Engineer: The target is a DUF2294 domain-containing protein from Oscillatoriales.

Target sequence: MATLTIQDALTARIKTLYQQQFNHQIHQIIYHSFGNNLIILIENVTTKPEQLLVQFEVQELTREVRTIFDHLIQPQIKLLIEETISTTIIDFLYDTSIQTGRTGIIAIFEPILKESSNNSENINNASAYF

Starting minibinder: FSEELKERIKKKARGINLPEALKDLKEGRAFLDLEELRKQNKEYGVDVERGDEVMTRYMDAIDEAIELVEEVMNE

Folding the sequences together gives this model.
Amino acid sequence: MATLTIQDALTARIKTLYQQQFNHQIHQIIYHSFGNNLIILIENVTTKPEQLLVQFEVQELTREVRTIFDHLIQPQIKLLIEETISTTIIDFLYDTSIQTGRTGIIAIFEPILKESSNNSENINNASAYF
Amino acid sequence: FSEELKERIKKKARGINLPEALKDLKEGRAFLDLEELRKQNKEYGVDVERGDEVMTRYMDAIDEAIELVEEVMNE
Repeated sequence: MATLTIQDALTARIKTLYQQQFNHQIHQIIYHSFGNNLIILIENVTTKPEQLLVQFEVQELTREVRTIFDHLIQPQIKLLIEETISTTIIDFLYDTSIQTGRTGIIAIFEPILKESSNNSENINNASAYF
Repeated sequence: FSEELKERIKKKARGINLPEALKDLKEGRAFLDLEELRKQNKEYGVDVERGDEVMTRYMDAIDEAIELVEEVMNE
């Protein structure tokens, strides 16, 4: 019996978001976590319209399209992460390099161990899932 | 669009299949669905009116790209 990991679930949902809203296929999504921090690298985020605008060297329009695109998708990705991991993000850093076609995300989650206590069980940090 | 801009695009386009590029732009533009975006924004609690405004600007920017390619092709 195959078991879906959190990474597989999040990857599927993010790929679906790009495909359903923009008819765009991103490539791999790379995850790196430690403590309550999750780094996500999404590759091949430059859409076909943007690739063409870059080739035509229409820099102002290219920048405008990417800025608008990121404004549309950023809040949805944040919610997908929170839902899939079942944890609140307290800081969300997002930026895209259109030249390399890569979006970088740093999600910082609310620490669960801040309560006084016994850290014996119920530890829920991002590295436990990746 | 200025004649200078069109001439720059023509030079860069010599290695580009402009009819195929135009087809790709039009297909991408036709794919955008404002009603679907409104539904998703409401589901996620995102401000629907701001989402409509941002998507409309995106559609307009893509329409501008289409117009530019069409002008270059029709010269």

Analyst: All structures and binding effects here are computed, and none has been tested experimentally.

Engineer: The first mutant changes Lys12 to Arg in the binder's first helix, where the lysine forms a salt bridge with target Glu57. What is the expected outcome?

Analyst: Probably unchanged binding, so the starting design remains the current lead. Arginine keeps the bridge and also reaches target Phe56. Either positive side chain seems to serve.

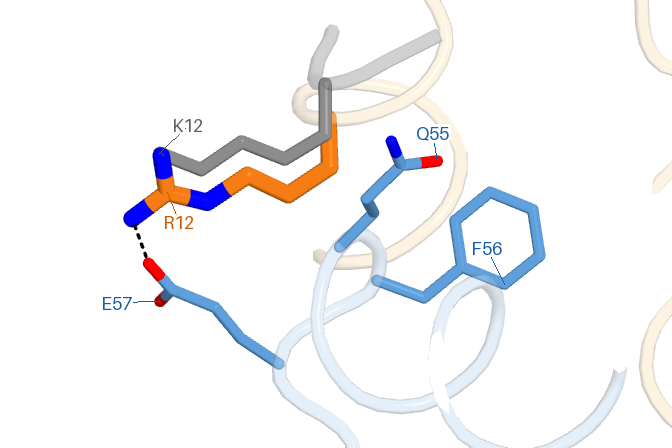
Lys12 to Arg beside target Gln55, Phe56 and Glu57, with the old side chain gray, the new one orange and target residues blue. Here and below, any dashes link polar atoms that lie close in one sampled model; a bond that most other predictions lack is treated as absent in the text.

Engineer: Binder Val54, in the fourth helix, rests against target His71 and Leu72. Does binding go down with Val54 to Asn?

Analyst: No, it is predicted to rise, and this becomes the current lead. Asparagine keeps only Leu72, but binder Asn41 gains a hydrogen bond to target Gln76, and binder Val46 meets target Leu79. The benefit may come from those neighbors settling differently.

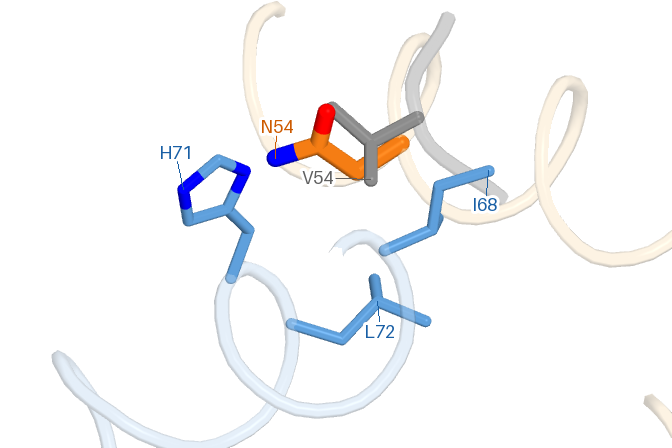
Val54 to Asn near target Ile68, His71 and Leu72.

Engineer: In the same helix, Tyr58 sits among target Phe22, Val65, Ile68, Phe69 and Leu72. What's the verdict on Tyr58 to Phe?

Analyst: Unfavorable: weaker predicted binding. The ring loses Leu72, and binder Ile62 loses target Val65. Only the hydroxyl is removed, so it may help position the ring in this hydrophobic patch.

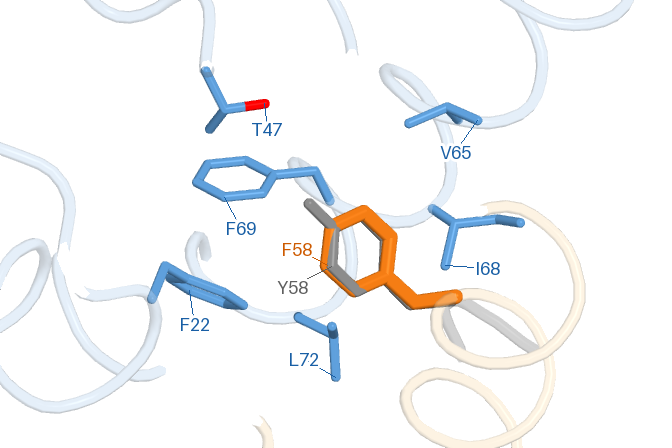
Tyr58 to Phe among target Phe22, Thr47, Val65, Ile68, Phe69 and Leu72.

Engineer: Binder Val46, in a loop, touches target Pro75 and Leu79, and Tyr58 is back in its patch. What should we expect from Val46 to Ile with Tyr58 to Met?

Analyst: Probably much weaker binding. Ile46 trades Leu79 for target Gln76, Met58 misses target Phe22, and the Asn41 hydrogen bond disappears. Losing the aromatic ring is a plausible cause, but the two mutations can't be separated.

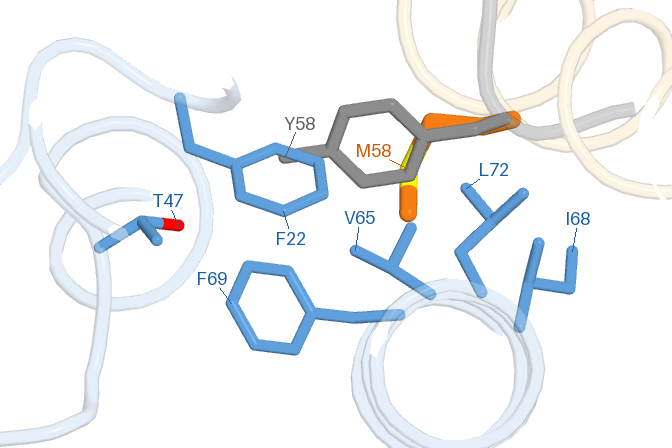
Tyr58 to Met among target Phe22, Thr47, Val65, Ile68, Phe69 and Leu72.

Engineer: Binder Leu32, also in a loop, leans on target Phe22. Does Leu32 to Val lower binding?

Analyst: Yes, the prediction goes down. Valine makes no lasting target contact, and the binder's third helix loses contacts with target Gln21, Gln76 and Leu80. Leucine's extra reach probably anchors this region.

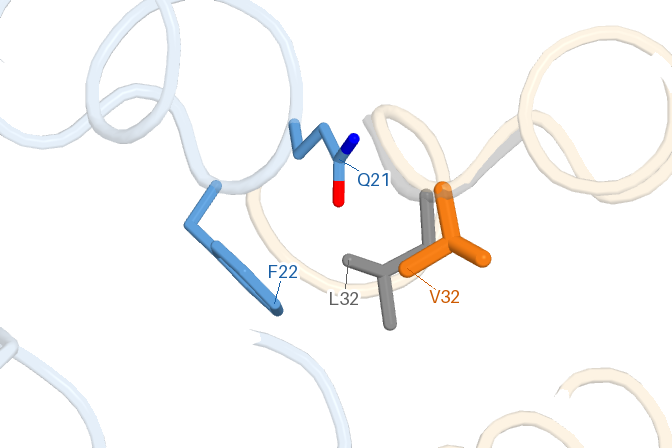
Leu32 to Val near target Gln21 and Phe22.

Engineer: Binder Leu5, in the first helix, has no stable contact, while Leu37, in the third, grazes target Gln21, Leu72 and Gln76. What's the verdict on Leu5 to Lys with Leu37 to Thr?

Analyst: Favorable: stronger predicted binding, and both mutations enter the current lead. Lys5 brushes target Glu60, and Thr37 grazes the same residues as before. Binder Glu36 gains target Gln20 and binder Met55 gains target Phe22, though binder Gln40 loses its hydrogen bond to Gln21. Lysine may suit the nearby acid and threonine the glutamines, but neither can be credited alone.

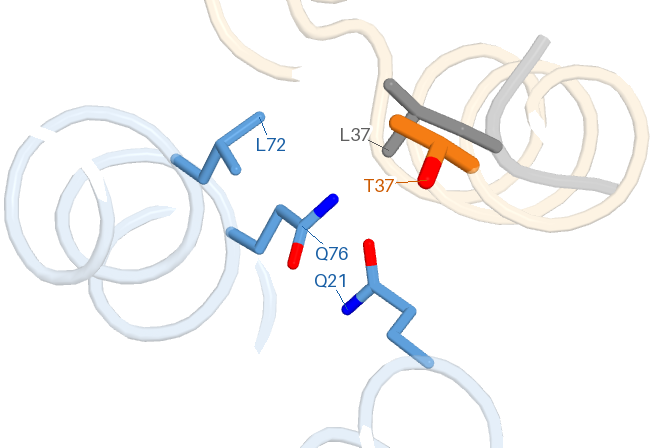
Leu37 to Thr near target Gln21, Leu72 and Gln76.

Engineer: Binder Ala21, in the second helix, contacts target Leu52, and Gly45, in a loop, skims target Leu79. What is expected of Ala21 to Pro with Gly45 to Arg?

Analyst: Probably a large loss of binding. Pro21 keeps Leu52, Arg45 finds no steady partner, and binder Leu32 comes off target Phe22. Proline can disrupt a helix, and glycine allows turns that other residues resist, so either change could distort the backbone.

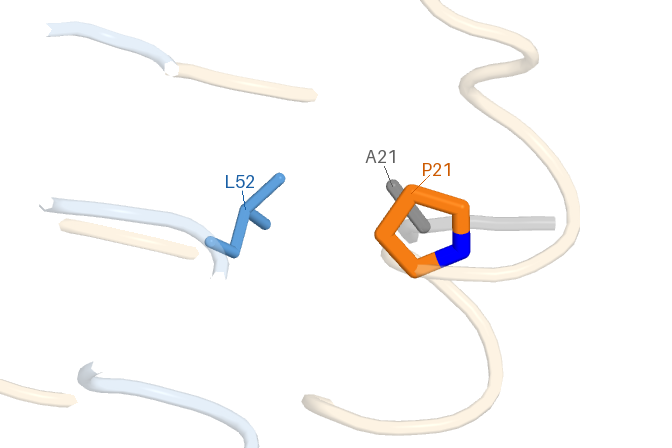
Ala21 to Pro beside target Leu52.

Engineer: Binder Ile62, in the fourth helix, lies against target Pro49 and Val65. Does binding drop with Ile62 to Ala?

Analyst: Yes, sharply in the prediction. Alanine loses both contacts, probably leaving a gap between hydrophobic surfaces.

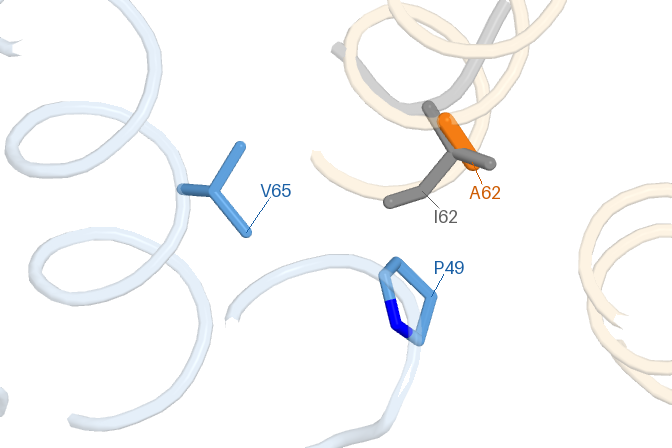
Ile62 to Ala near target Pro49 and Val65.

Engineer: Binder Asn54 currently touches target Leu72. What's the verdict on Asn54 to Ile?

Analyst: Favorable: predicted binding strengthens, making this the current lead. Isoleucine holds Leu72 and recovers target His71, and it may fill the space better. Hydrophobicity alone isn't the explanation, since valine touched both residues and fared worse than asparagine.

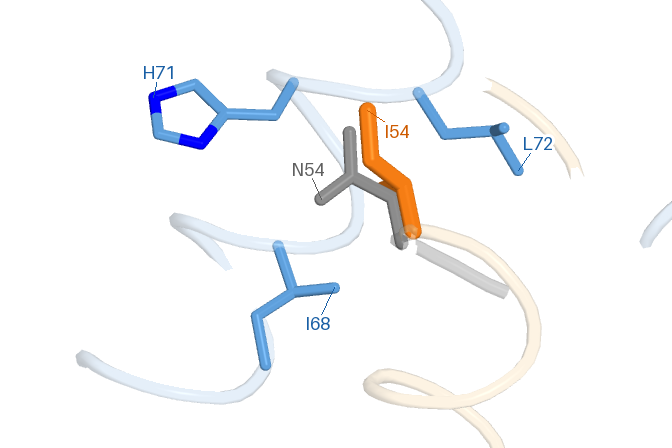
Asn54 to Ile near target Ile68, His71 and Leu72.

Engineer: In the binder's fourth helix, Arg50 has no lasting target contact, and Ile62 now rests on target Pro49. What should Arg50 to Tyr with Ile62 to Leu do?

Analyst: Probably weaken binding greatly. Tyr50 only skims target His71, and Leu62 contacts target Val65 instead of Pro49. Binder Glu36 loses target Gln20 and Gln21, and the hydrogen bond that Thr37 makes to Gln21 in the current lead goes too. This pair alone can't show which mutation is responsible.

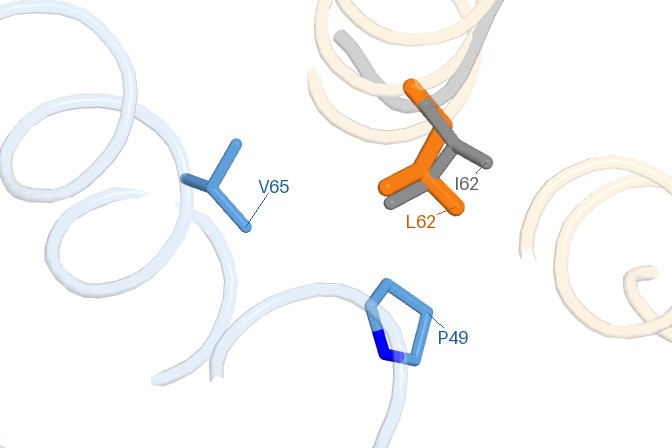
Ile62 to Leu near target Pro49 and Val65.

Engineer: Binder Ala21 touches target Leu52, while Thr37 has that Gln21 bond and contacts target Leu72. Does binding fall with Ala21 to Met plus Thr37 to Tyr?

Analyst: Yes, it is predicted to fall steeply. Met21 adds target Phe56, and Tyr37 touches Gln21 and Leu72 without the hydrogen bond. Binder Glu36 and Gln40 lose contacts. Either larger side chain may crowd the interface, despite new contacts elsewhere.

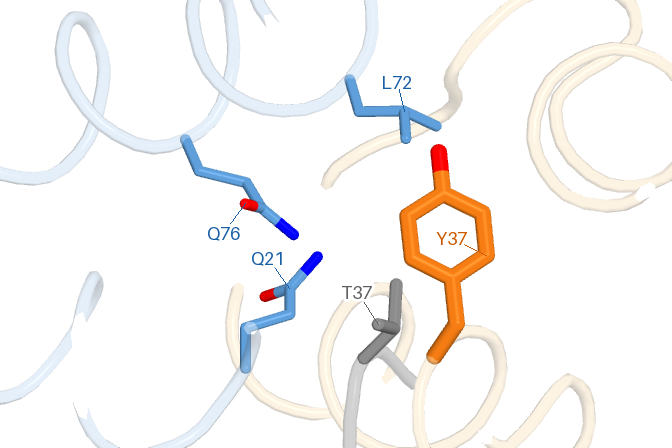
Thr37 to Tyr near target Gln21, Leu72 and Gln76.

Engineer: What's the verdict on Arg50 to Tyr alone, given that the arginine has no steady target partner?

Analyst: Very unfavorable: much weaker predicted binding. Tyrosine again grazes target His71, while binder Glu36 loses target Gln20 and Gln21, and binder Gln40 loses target Leu17. Local contacts don't explain this, though arginine may support the binder's fold. This mutation could account for the earlier loss, leaving Leu62 unresolved.

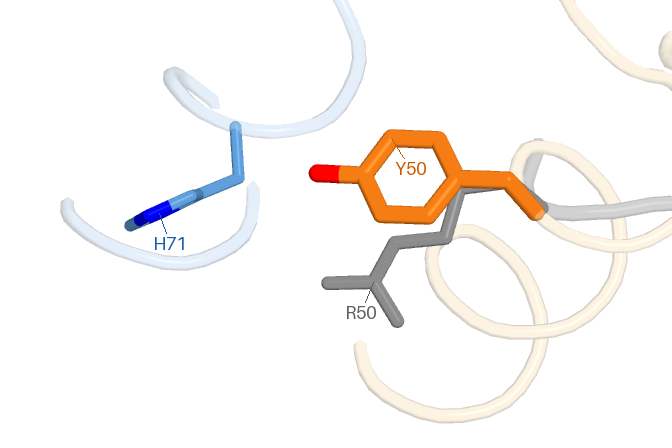
Arg50 to Tyr beside target His71.

Engineer: Binder Glu43, in the third helix, is marginally in contact with target Glu83. What is the expected outcome of Glu43 to Lys?

Analyst: Probably unchanged binding, so the current lead stands. Lysine also just brushes Glu83. The two seem too loosely associated for the charge reversal to matter.

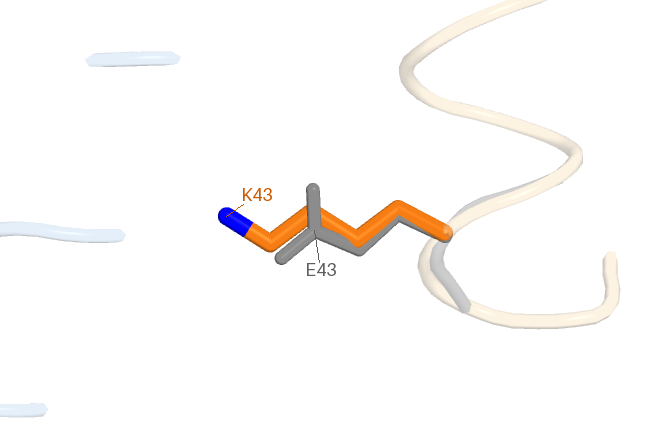
Glu43 to Lys, with no target residue near enough to draw.

Engineer: Neither Arg50 nor Asp52, in the binder's fourth helix, holds a target contact. Does binding decline with Arg50 to Tyr plus Asp52 to Val?

Analyst: Yes, the prediction declines. Tyr50 skims target His71, and Val52 has no stable contact. Thr37 loses its hydrogen bond, and binder Tyr44 trades target Leu79 and Glu83 for Leu17. The loss is smaller than with Tyr50 alone, so valine may compensate indirectly.

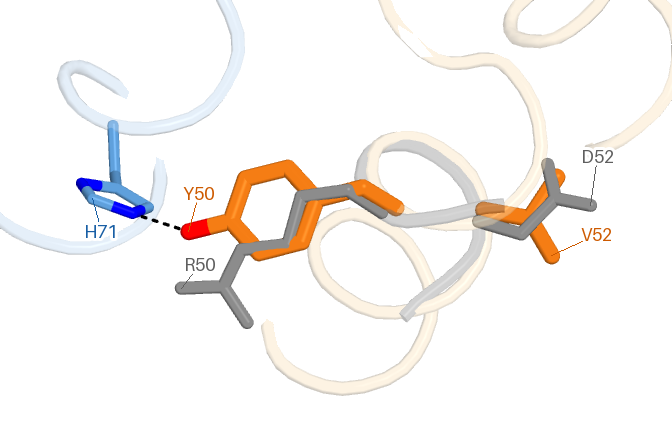
Arg50 to Tyr beside target His71, in the mutant that also carries Asp52 to Val.

Engineer: Binder Ala13, in the first helix, sits against target Phe56. What's the verdict on Ala13 to Ser?

Analyst: Indifferent: no real predicted change, and it isn't kept. Serine touches Phe56 more lightly, while binder Ile62 regains target Val65. Other binder residues also cover Phe56, which may cushion the change.

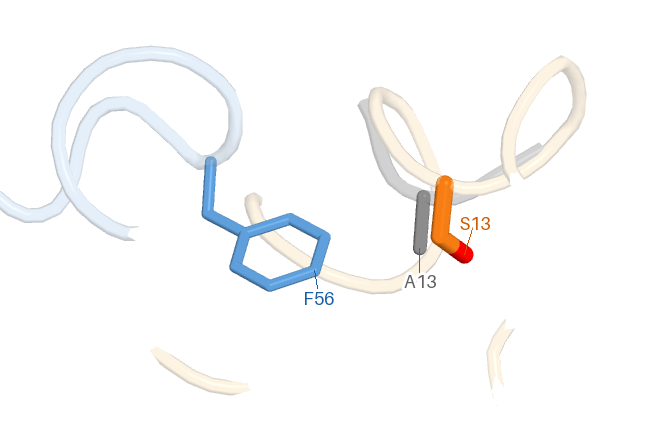
Ala13 to Ser beside target Phe56.

Engineer: Binder Asn17 is in a loop, without a steady target contact. What is expected of Asn17 to Asp?

Analyst: Probably the same binding, so the current lead stays. Aspartate makes no lasting contact either, and its charge presumably has little to act on.

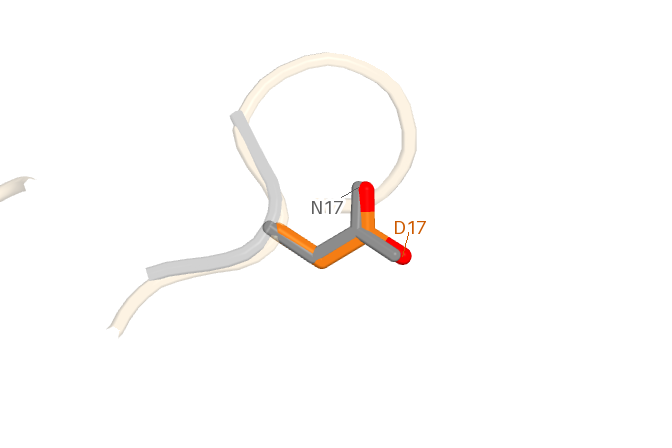
Asn17 to Asp, with no target residue close enough to show.

Engineer: Which design is best overall?

Analyst: The one carrying Leu5 to Lys, Leu37 to Thr and Val54 to Ile, reached by way of Asn. It is predicted to bind far better than the start, with a confidently modeled interface in which Lys5 forms a salt bridge with target Glu60.

Final sequence: FSEEKKERIKKKARGINLPEALKDLKEGRAFLDLEETRKQNKEYGVDVERGDEIMTRYMDAIDEAIELVEEVMNE

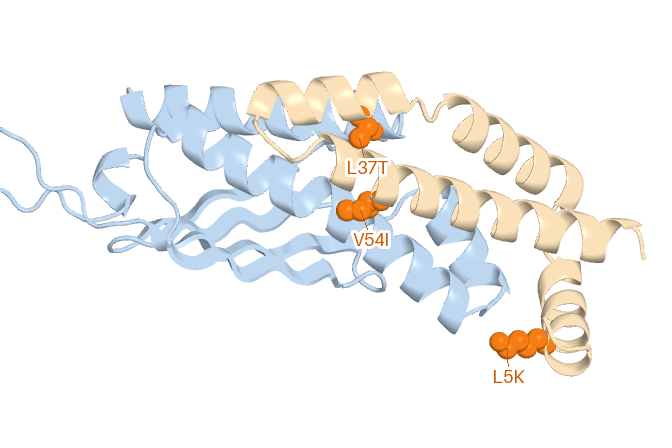
The final complex, with the target pale blue, the binder pale orange and side chains that differ from the start as orange spheres.

Engineer: What does this target want from a binder?

Analyst: The predictions favor hydrophobic cover for two target regions. Around target Phe22, Ile68, Phe69 and Leu72, that means tyrosine at binder position 58, leucine at 32 and isoleucine at 54, supported by Phe31 and Met55. Around target Pro49, Leu52 and Phe56, it means a bulky side chain such as isoleucine at 62, alongside binder Ile9, Ile16, Leu18, Leu25 and Val69.

At the edges, the best design offers positive charges at 5 and 12 to target Glu60 and Glu57, and a small hydrogen-bonding residue at 37 to target Gln21. Binder positions 13, 17 and 43 tolerate the changes tried.

The predictions argue against shortening Leu32 or Ile62, removing Tyr58's hydroxyl, and putting tyrosine at 50. Proline at 21 with arginine at 45, and larger residues at 21 and 37, are disfavored too, though only as pairs.